# Shaping a minibinder against TusC

Our target is TusC, a subunit of a sulfurtransferase complex from Pseudomonadota.

Target sequence: MPAAEPPTRHLVVVRRAPYGASLARTAIETALAVAAFEQPVDILFMGDGVLQLLGQQDSQASGSRNMGRLLASLPLYDIEAVYVDGQAAAAYGVDLANSPVAATALTPAQVRELMDRCDKLLGF

The site is mostly helical. Arg25 through Phe37 offers a nonpolar patch beside charged residues, while Ser62 through Leu70 forms a second surface, with Tyr77 and Asp78 nearby.

Our starting binder has 65 residues: SPPSDVTPEEFEKIRERLLKMMEEGLYEEAFFEALDYLLNVDDEKIFEKFQELIAEIPAAIKANQ

It meets the site mainly through its second and third helices and the loop between them. Every structure and binding change here comes from computation, and none from experiment. All mutations are in the binder, and each mutant is compared with the current lead, initially this starting design.

## 1. Positions 28 and 36

With alanine in place of Glu28 and serine in place of Asp36, predicted binding is reduced. Glu28 had rested against the target's Phe37, and Asp36 had formed a salt bridge with its Arg25. The mutant cannot be placed reliably, and either loss could be responsible. We keep the starting design.

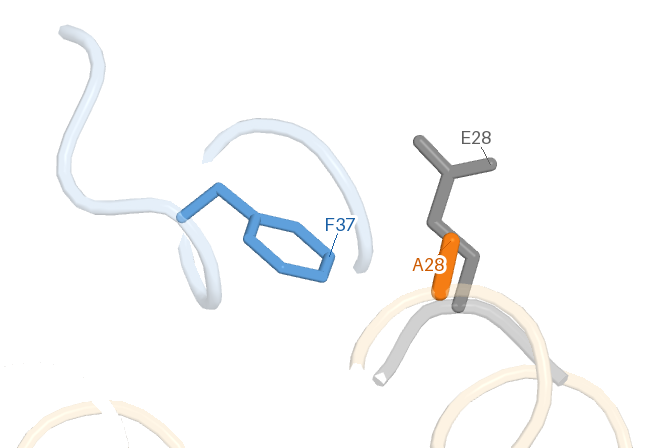
Alanine in place of Glu28 near Phe37, with old side chains gray, new ones orange and target residues blue. These views use one predicted model apiece and draw its polar contacts as dashes; some don't hold up in repeat predictions, and the text doesn't count them.

## 2. Positions 31 and 58

Leucine in place of Phe31, with tyrosine in place of Pro58, improves predicted binding. Proline touched only the target's Ala36. Tyrosine lies against the target's Ala35, Ala36 and Tyr77, and hydrogen-bonds to Asp78 and the backbone of Ala35 and Tyr77. Leu31, meanwhile, gives up most of phenylalanine's contact with the target's Leu32, Ala33 and Ala36.

A ring with a polar tip plausibly suits this mixed surface, although the mutations are not tested separately. This mutant becomes the current lead.

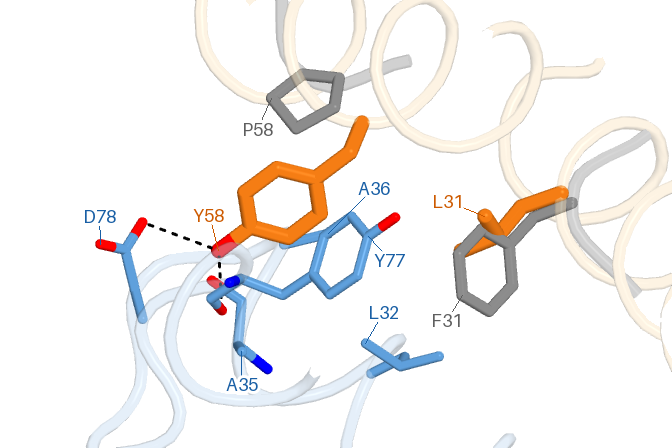
Tyrosine in place of Pro58 and leucine in place of Phe31, with the old binder overlaid on the new pose, near the target's Leu32, Ala36, Tyr77 and Asp78.

## 3. Positions 36 and 58

Tyrosine in place of Asp36 and arginine in place of Tyr58 make a mutant that is less likely to bind, by the model. Tyr36 finds no lasting partner to replace the target's Arg25. Arg58 forms a salt bridge with the target's Glu38 but leaves Tyr77 and Asp78, and the binder shifts. The new charge pair apparently cannot cover the combined losses, so the lead stands.

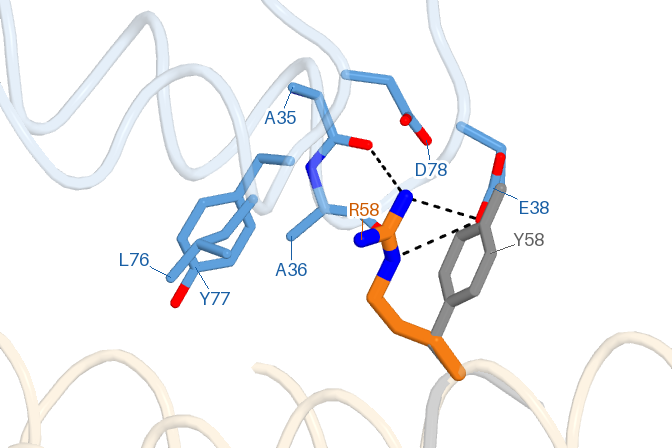
Arginine in place of Tyr58, with the old binder overlaid on the new pose, near the target's Ala36, Glu38, Tyr77 and Asp78.

## 4. Position 39

Serine in place of Leu39 sharply reduces predicted binding. Leucine nestles among the target's Arg25, Asn66 and Met67, while its backbone hydrogen-bonds to that of Gly63. With serine, the model finds no dependable arrangement. A small polar group probably cannot fill this space, and leucine stays.

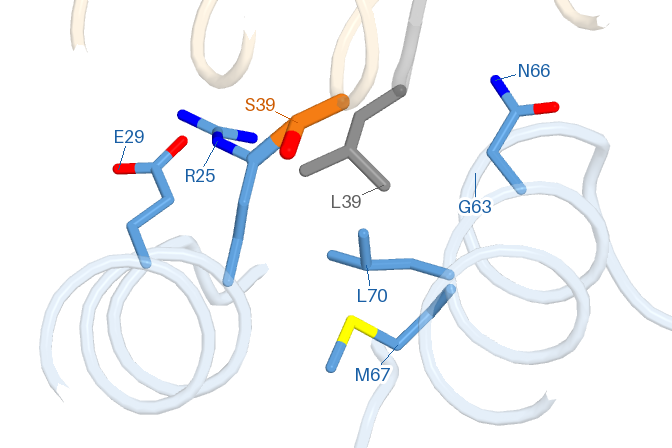
Serine in place of Leu39, near the target's Arg25, Asn66 and Met67.

## 5. Positions 62 and 65

With arginine in place of Lys62 and histidine in place of Gln65, predicted binding is essentially unchanged. Arginine preserves the salt bridge to the target's Asp78 and also reaches Glu38 and the Ala35 backbone. Histidine, like glutamine, touches the target's Phe37. The binder's Tyr58 trades its hydrogen bond to Asp78 for one to the target's Ala36 backbone. These changes seem to balance, and neither mutation is kept.

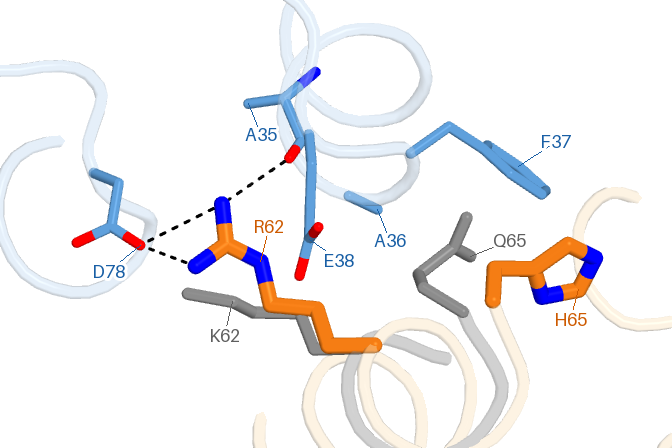
Arginine in place of Lys62 and histidine in place of Gln65, near the target's Phe37, Glu38 and Asp78.

## 6. Positions 35 and 39

Tyrosine in place of Leu35, together with threonine in place of Leu39, is computed to be strongly unfavorable. Leu35 had covered the target's Glu29, Leu32 and Leu70, and Leu39 the neighboring patch. The mutant's placement is now uncertain. Both mutations bring hydroxyl groups into largely nonpolar contacts, but we cannot divide the blame. The lead is retained.

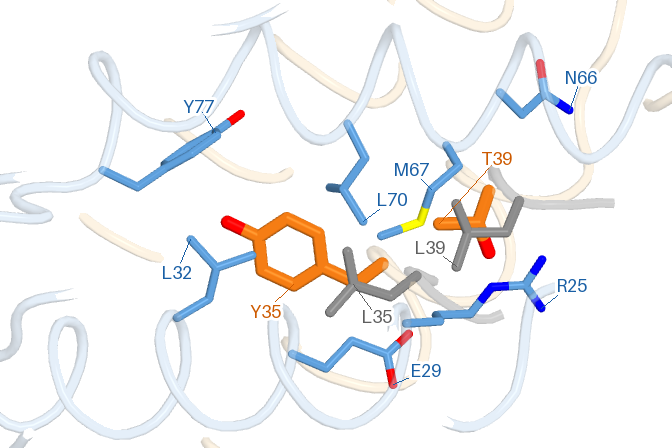
Tyrosine in place of Leu35 and threonine in place of Leu39, near the target's Arg25, Leu32, Met67 and Leu70.

## 7. Position 55

Valine in place of Ala55 leaves predicted binding about the same. Alanine only grazes the target's Tyr77, whereas valine sits against it. The binder's Tyr58 again swaps the target's Asp78 for its Ala36 backbone. Extra contact need not bring a net gain, and we stay with alanine.

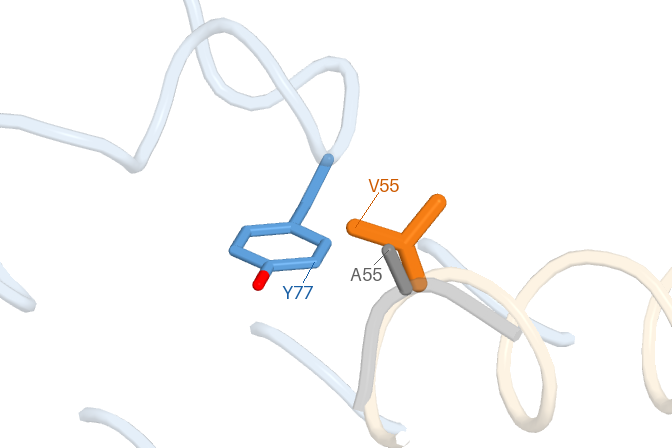
Valine in place of Ala55, beside the target's Tyr77.

## 8. Positions 39 and 55

Predicted binding is greatly reduced by glutamine in place of Leu39 and phenylalanine in place of Ala55. No trustworthy pose emerges. Glutamine puts a polar amide where leucine met the target's Met67, and phenylalanine might crowd its Tyr77. The earlier serine result makes position 39 the likelier culprit. Neither mutation goes forward.

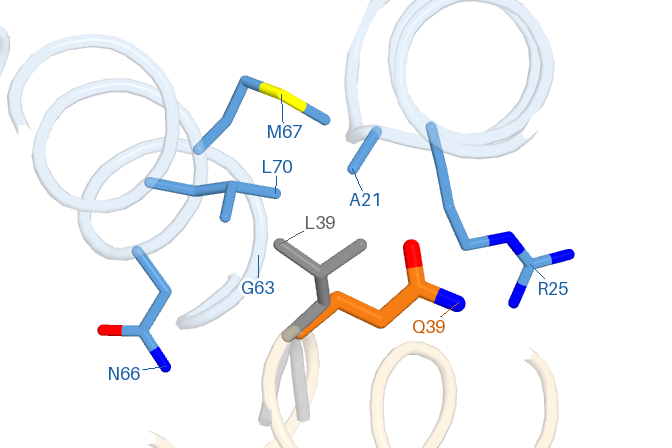
Glutamine in place of Leu39, overlaid on the lead's pose, near the target's Arg25, Asn66 and Met67.

## 9. Positions 32 and 35

With leucine in place of Phe32 and phenylalanine in place of Leu35, the binder is less likely to bind, by the model. The smaller residue at 32 keeps the target's Glu29 but loses its Ala33. Phe35 touches the same partners as leucine did. Lost coverage or an awkward ring could explain the result, and the lead remains.

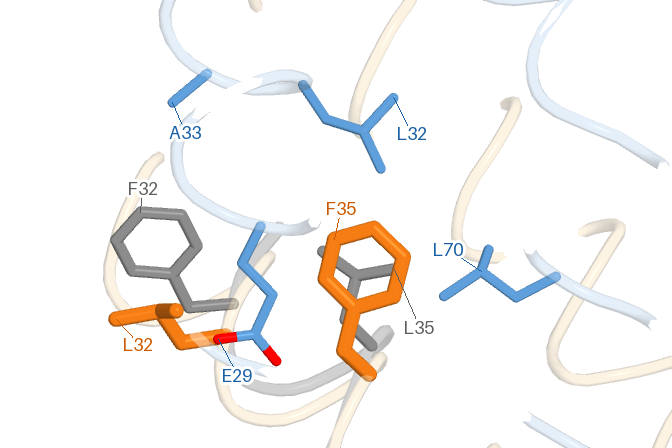
Leucine in place of Phe32 and phenylalanine in place of Leu35, near the target's Glu29, Leu32, Ala33 and Leu70.

## 10. Positions 35 and 40

Proline in place of Leu35 and serine in place of Asn40 are together computed to be unfavorable. Proline retains the target's Glu29 but not its Leu32 or Leu70, and the binder's Leu38 also loses Leu70. Position 40 has little contact either way. Proline is the natural suspect, since it lacks the backbone hydrogen that a helix needs. We discard both.

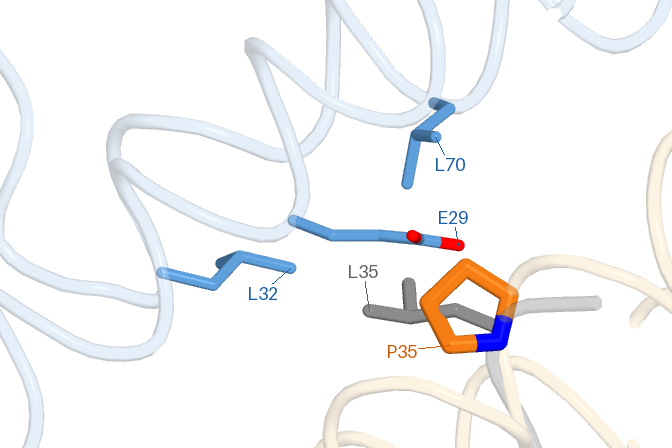
Proline in place of Leu35, near the target's Glu29, Leu32 and Leu70.

## 11. Position 39

Glutamate in place of Leu39 reduces predicted binding severely. Although the target's Arg25 is nearby, the model cannot settle on a complex. Burying a charge where leucine lay against the target's Asn66 and Met67 probably costs more than any salt bridge could repay. Leucine remains.

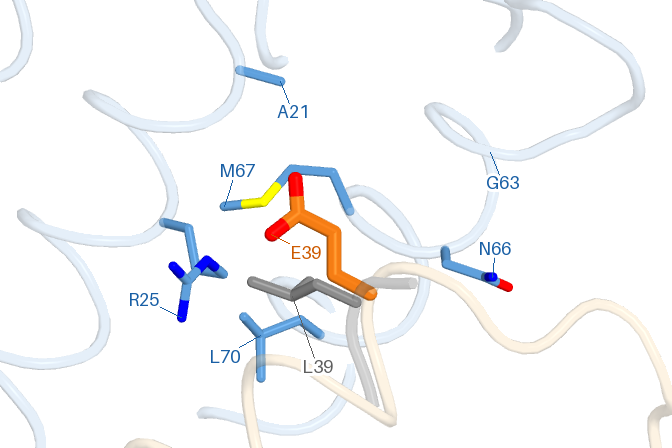
Glutamate in place of Leu39, near the target's Arg25, Asn66 and Met67.

## 12. Position 54

With valine in place of Ile54, predicted binding is improved. Both side chains touch the target's Tyr77, so the local contacts do not explain it. Elsewhere, the binder gains backbone hydrogen bonds from Leu39 to the target's Asn66 and from Asp42 to its Arg65, while binder Leu38 loses the target's Leu70. Perhaps the smaller residue lets the binder settle differently. This is now the current lead.

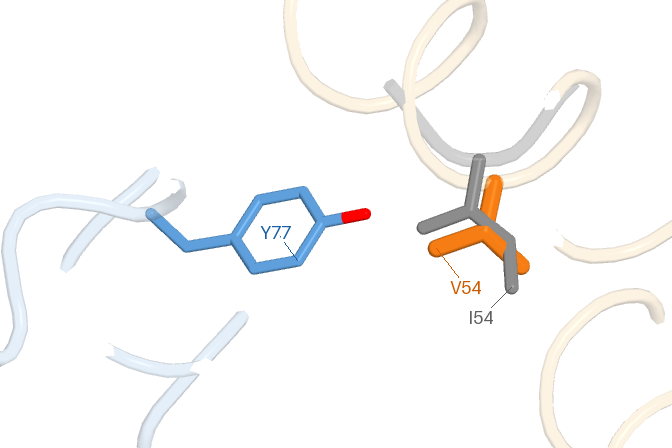
Valine in place of Ile54, beside the target's Tyr77.

## 13. Positions 39 and 47

Valine in place of Leu39, with methionine in place of Phe47, makes the binder far less likely to bind, by the model. Leu39 had reached the target's Arg25, Asn66, Met67 and Leu70, and Phe47 its Asn66 and Arg69. The mutant's position is unresolved. Valine is nonpolar but may be too short, though the second mutation clouds that reading. The lead holds.

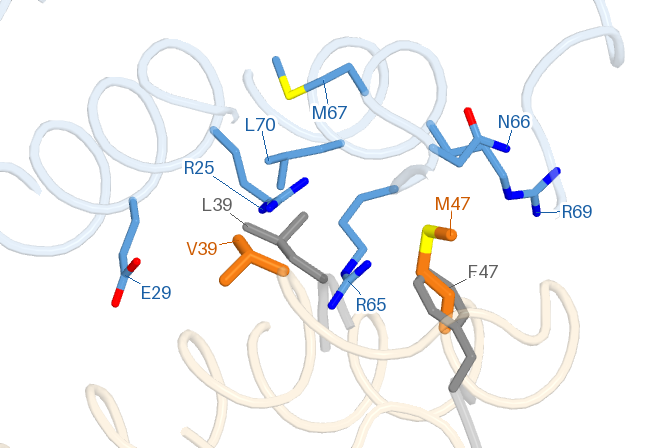
Valine in place of Leu39 and methionine in place of Phe47, near the target's Asn66, Met67, Arg69 and Leu70.

## 14. Positions 47 and 51

Methionine in place of Phe47 and glutamate in place of Gln51 are computed to be favorable. Methionine keeps phenylalanine's contacts with the target's Asn66 and Arg69. Glutamine only brushed the target's Tyr77, whereas glutamate forms a salt bridge with Arg69. The binder's Val41 gains a backbone hydrogen bond to the target's Arg65, as Leu39 loses its bond to Asn66.

The charge pairing may drive the gain, but it is not isolated. Methionine's acceptability here also points to valine as the previous mutant's problem. Both mutations enter the current lead.

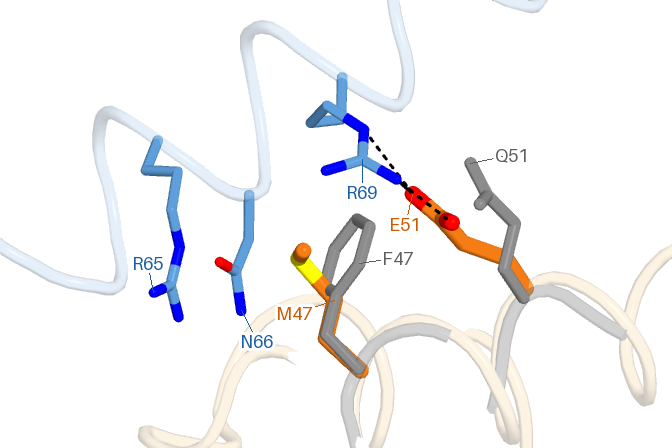
Methionine in place of Phe47 and glutamate in place of Gln51, near the target's Arg65, Asn66 and Arg69.

## 15. Position 41

Threonine in place of Val41 greatly reduces predicted binding. This loop residue keeps its backbone hydrogen bond to the target's Asn66 but loses the one to Arg65. Earlier leads also lacked that bond, so its loss hardly explains so large a drop. The added hydroxyl may unsettle the loop, and we keep valine.

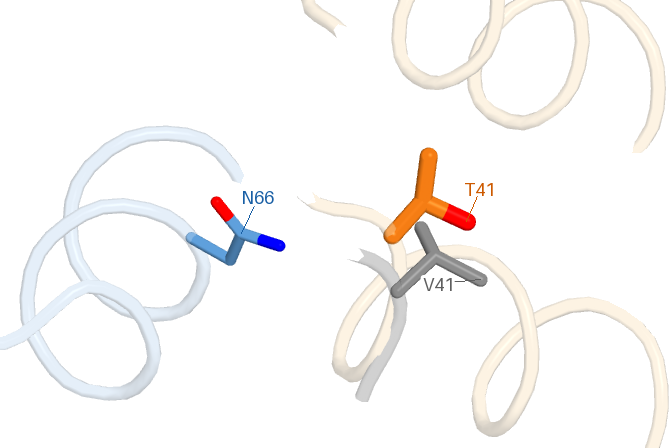
Threonine in place of Val41, near the target's Asn66.

## 16. Position 47

Alanine in place of Met47 is computed to be very unfavorable. Methionine lies along the target's Asn66 and Arg69, which alanine scarcely reaches, and the binder's Val41 loses its backbone bond to the target's Arg65. Bulk here probably both covers the target and supports the loop. Methionine stays.

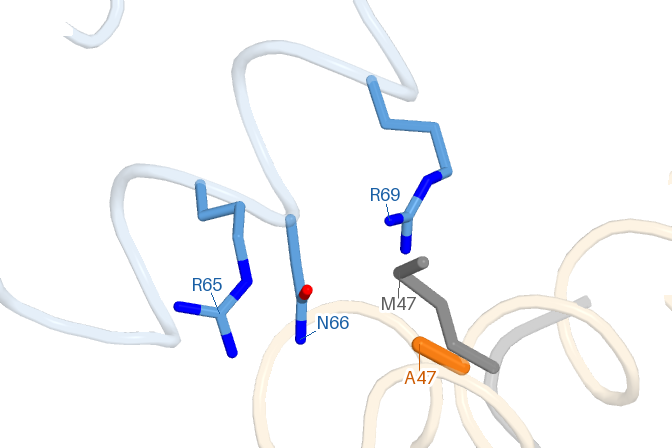
Alanine in place of Met47, near the target's Arg65, Asn66 and Arg69.

## What the predictions favor

The best design is mutant 14, which carries Leu31, Met47, Glu51, Val54 and Tyr58. Its predicted binding is much improved over the start, and its interface is modelled with confidence.

Final sequence: SPPSDVTPEEFEKIRERLLKMMEEGLYEEALFEALDYLLNVDDEKIMEKFEELVAEIYAAIKANQ

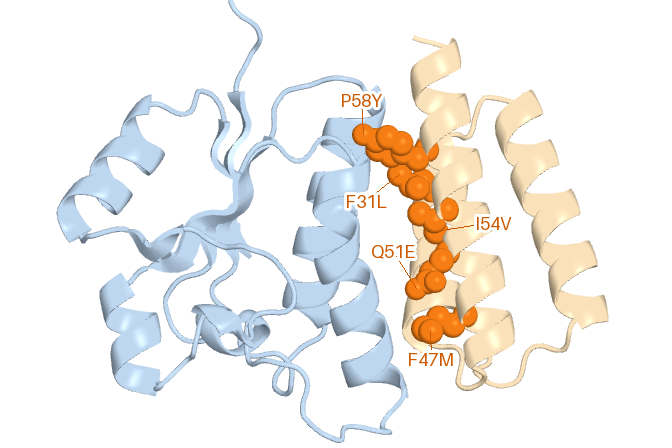
The final complex, with the target pale blue, the binder pale orange and side chains that differ from the start as orange spheres.

The predictions favor a nonpolar center. Leucine at binder position 39 is the clearest preference, since every mutant replacing it fares far worse. Phe32 and Leu35 also appear worth keeping against the target's Glu29, Leu32 and Ala33, although they are only changed in double mutants.

Near the target's Arg65, Asn66 and Arg69, the model favors valine at binder position 41 and a sizable nonpolar residue at 47, with glutamate at 51 supplying a complementary charge. Around the target's Tyr77 and Asp78, it favors valine at binder position 54 and tyrosine at 58, which offers both a ring and a hydrogen-bonding tip. Position 62 accepts lysine or arginine.

The predictions argue against small, polar or charged residues at 39, threonine at 41, alanine at 47 and, less certainly, proline at 35 or giving up Asp36.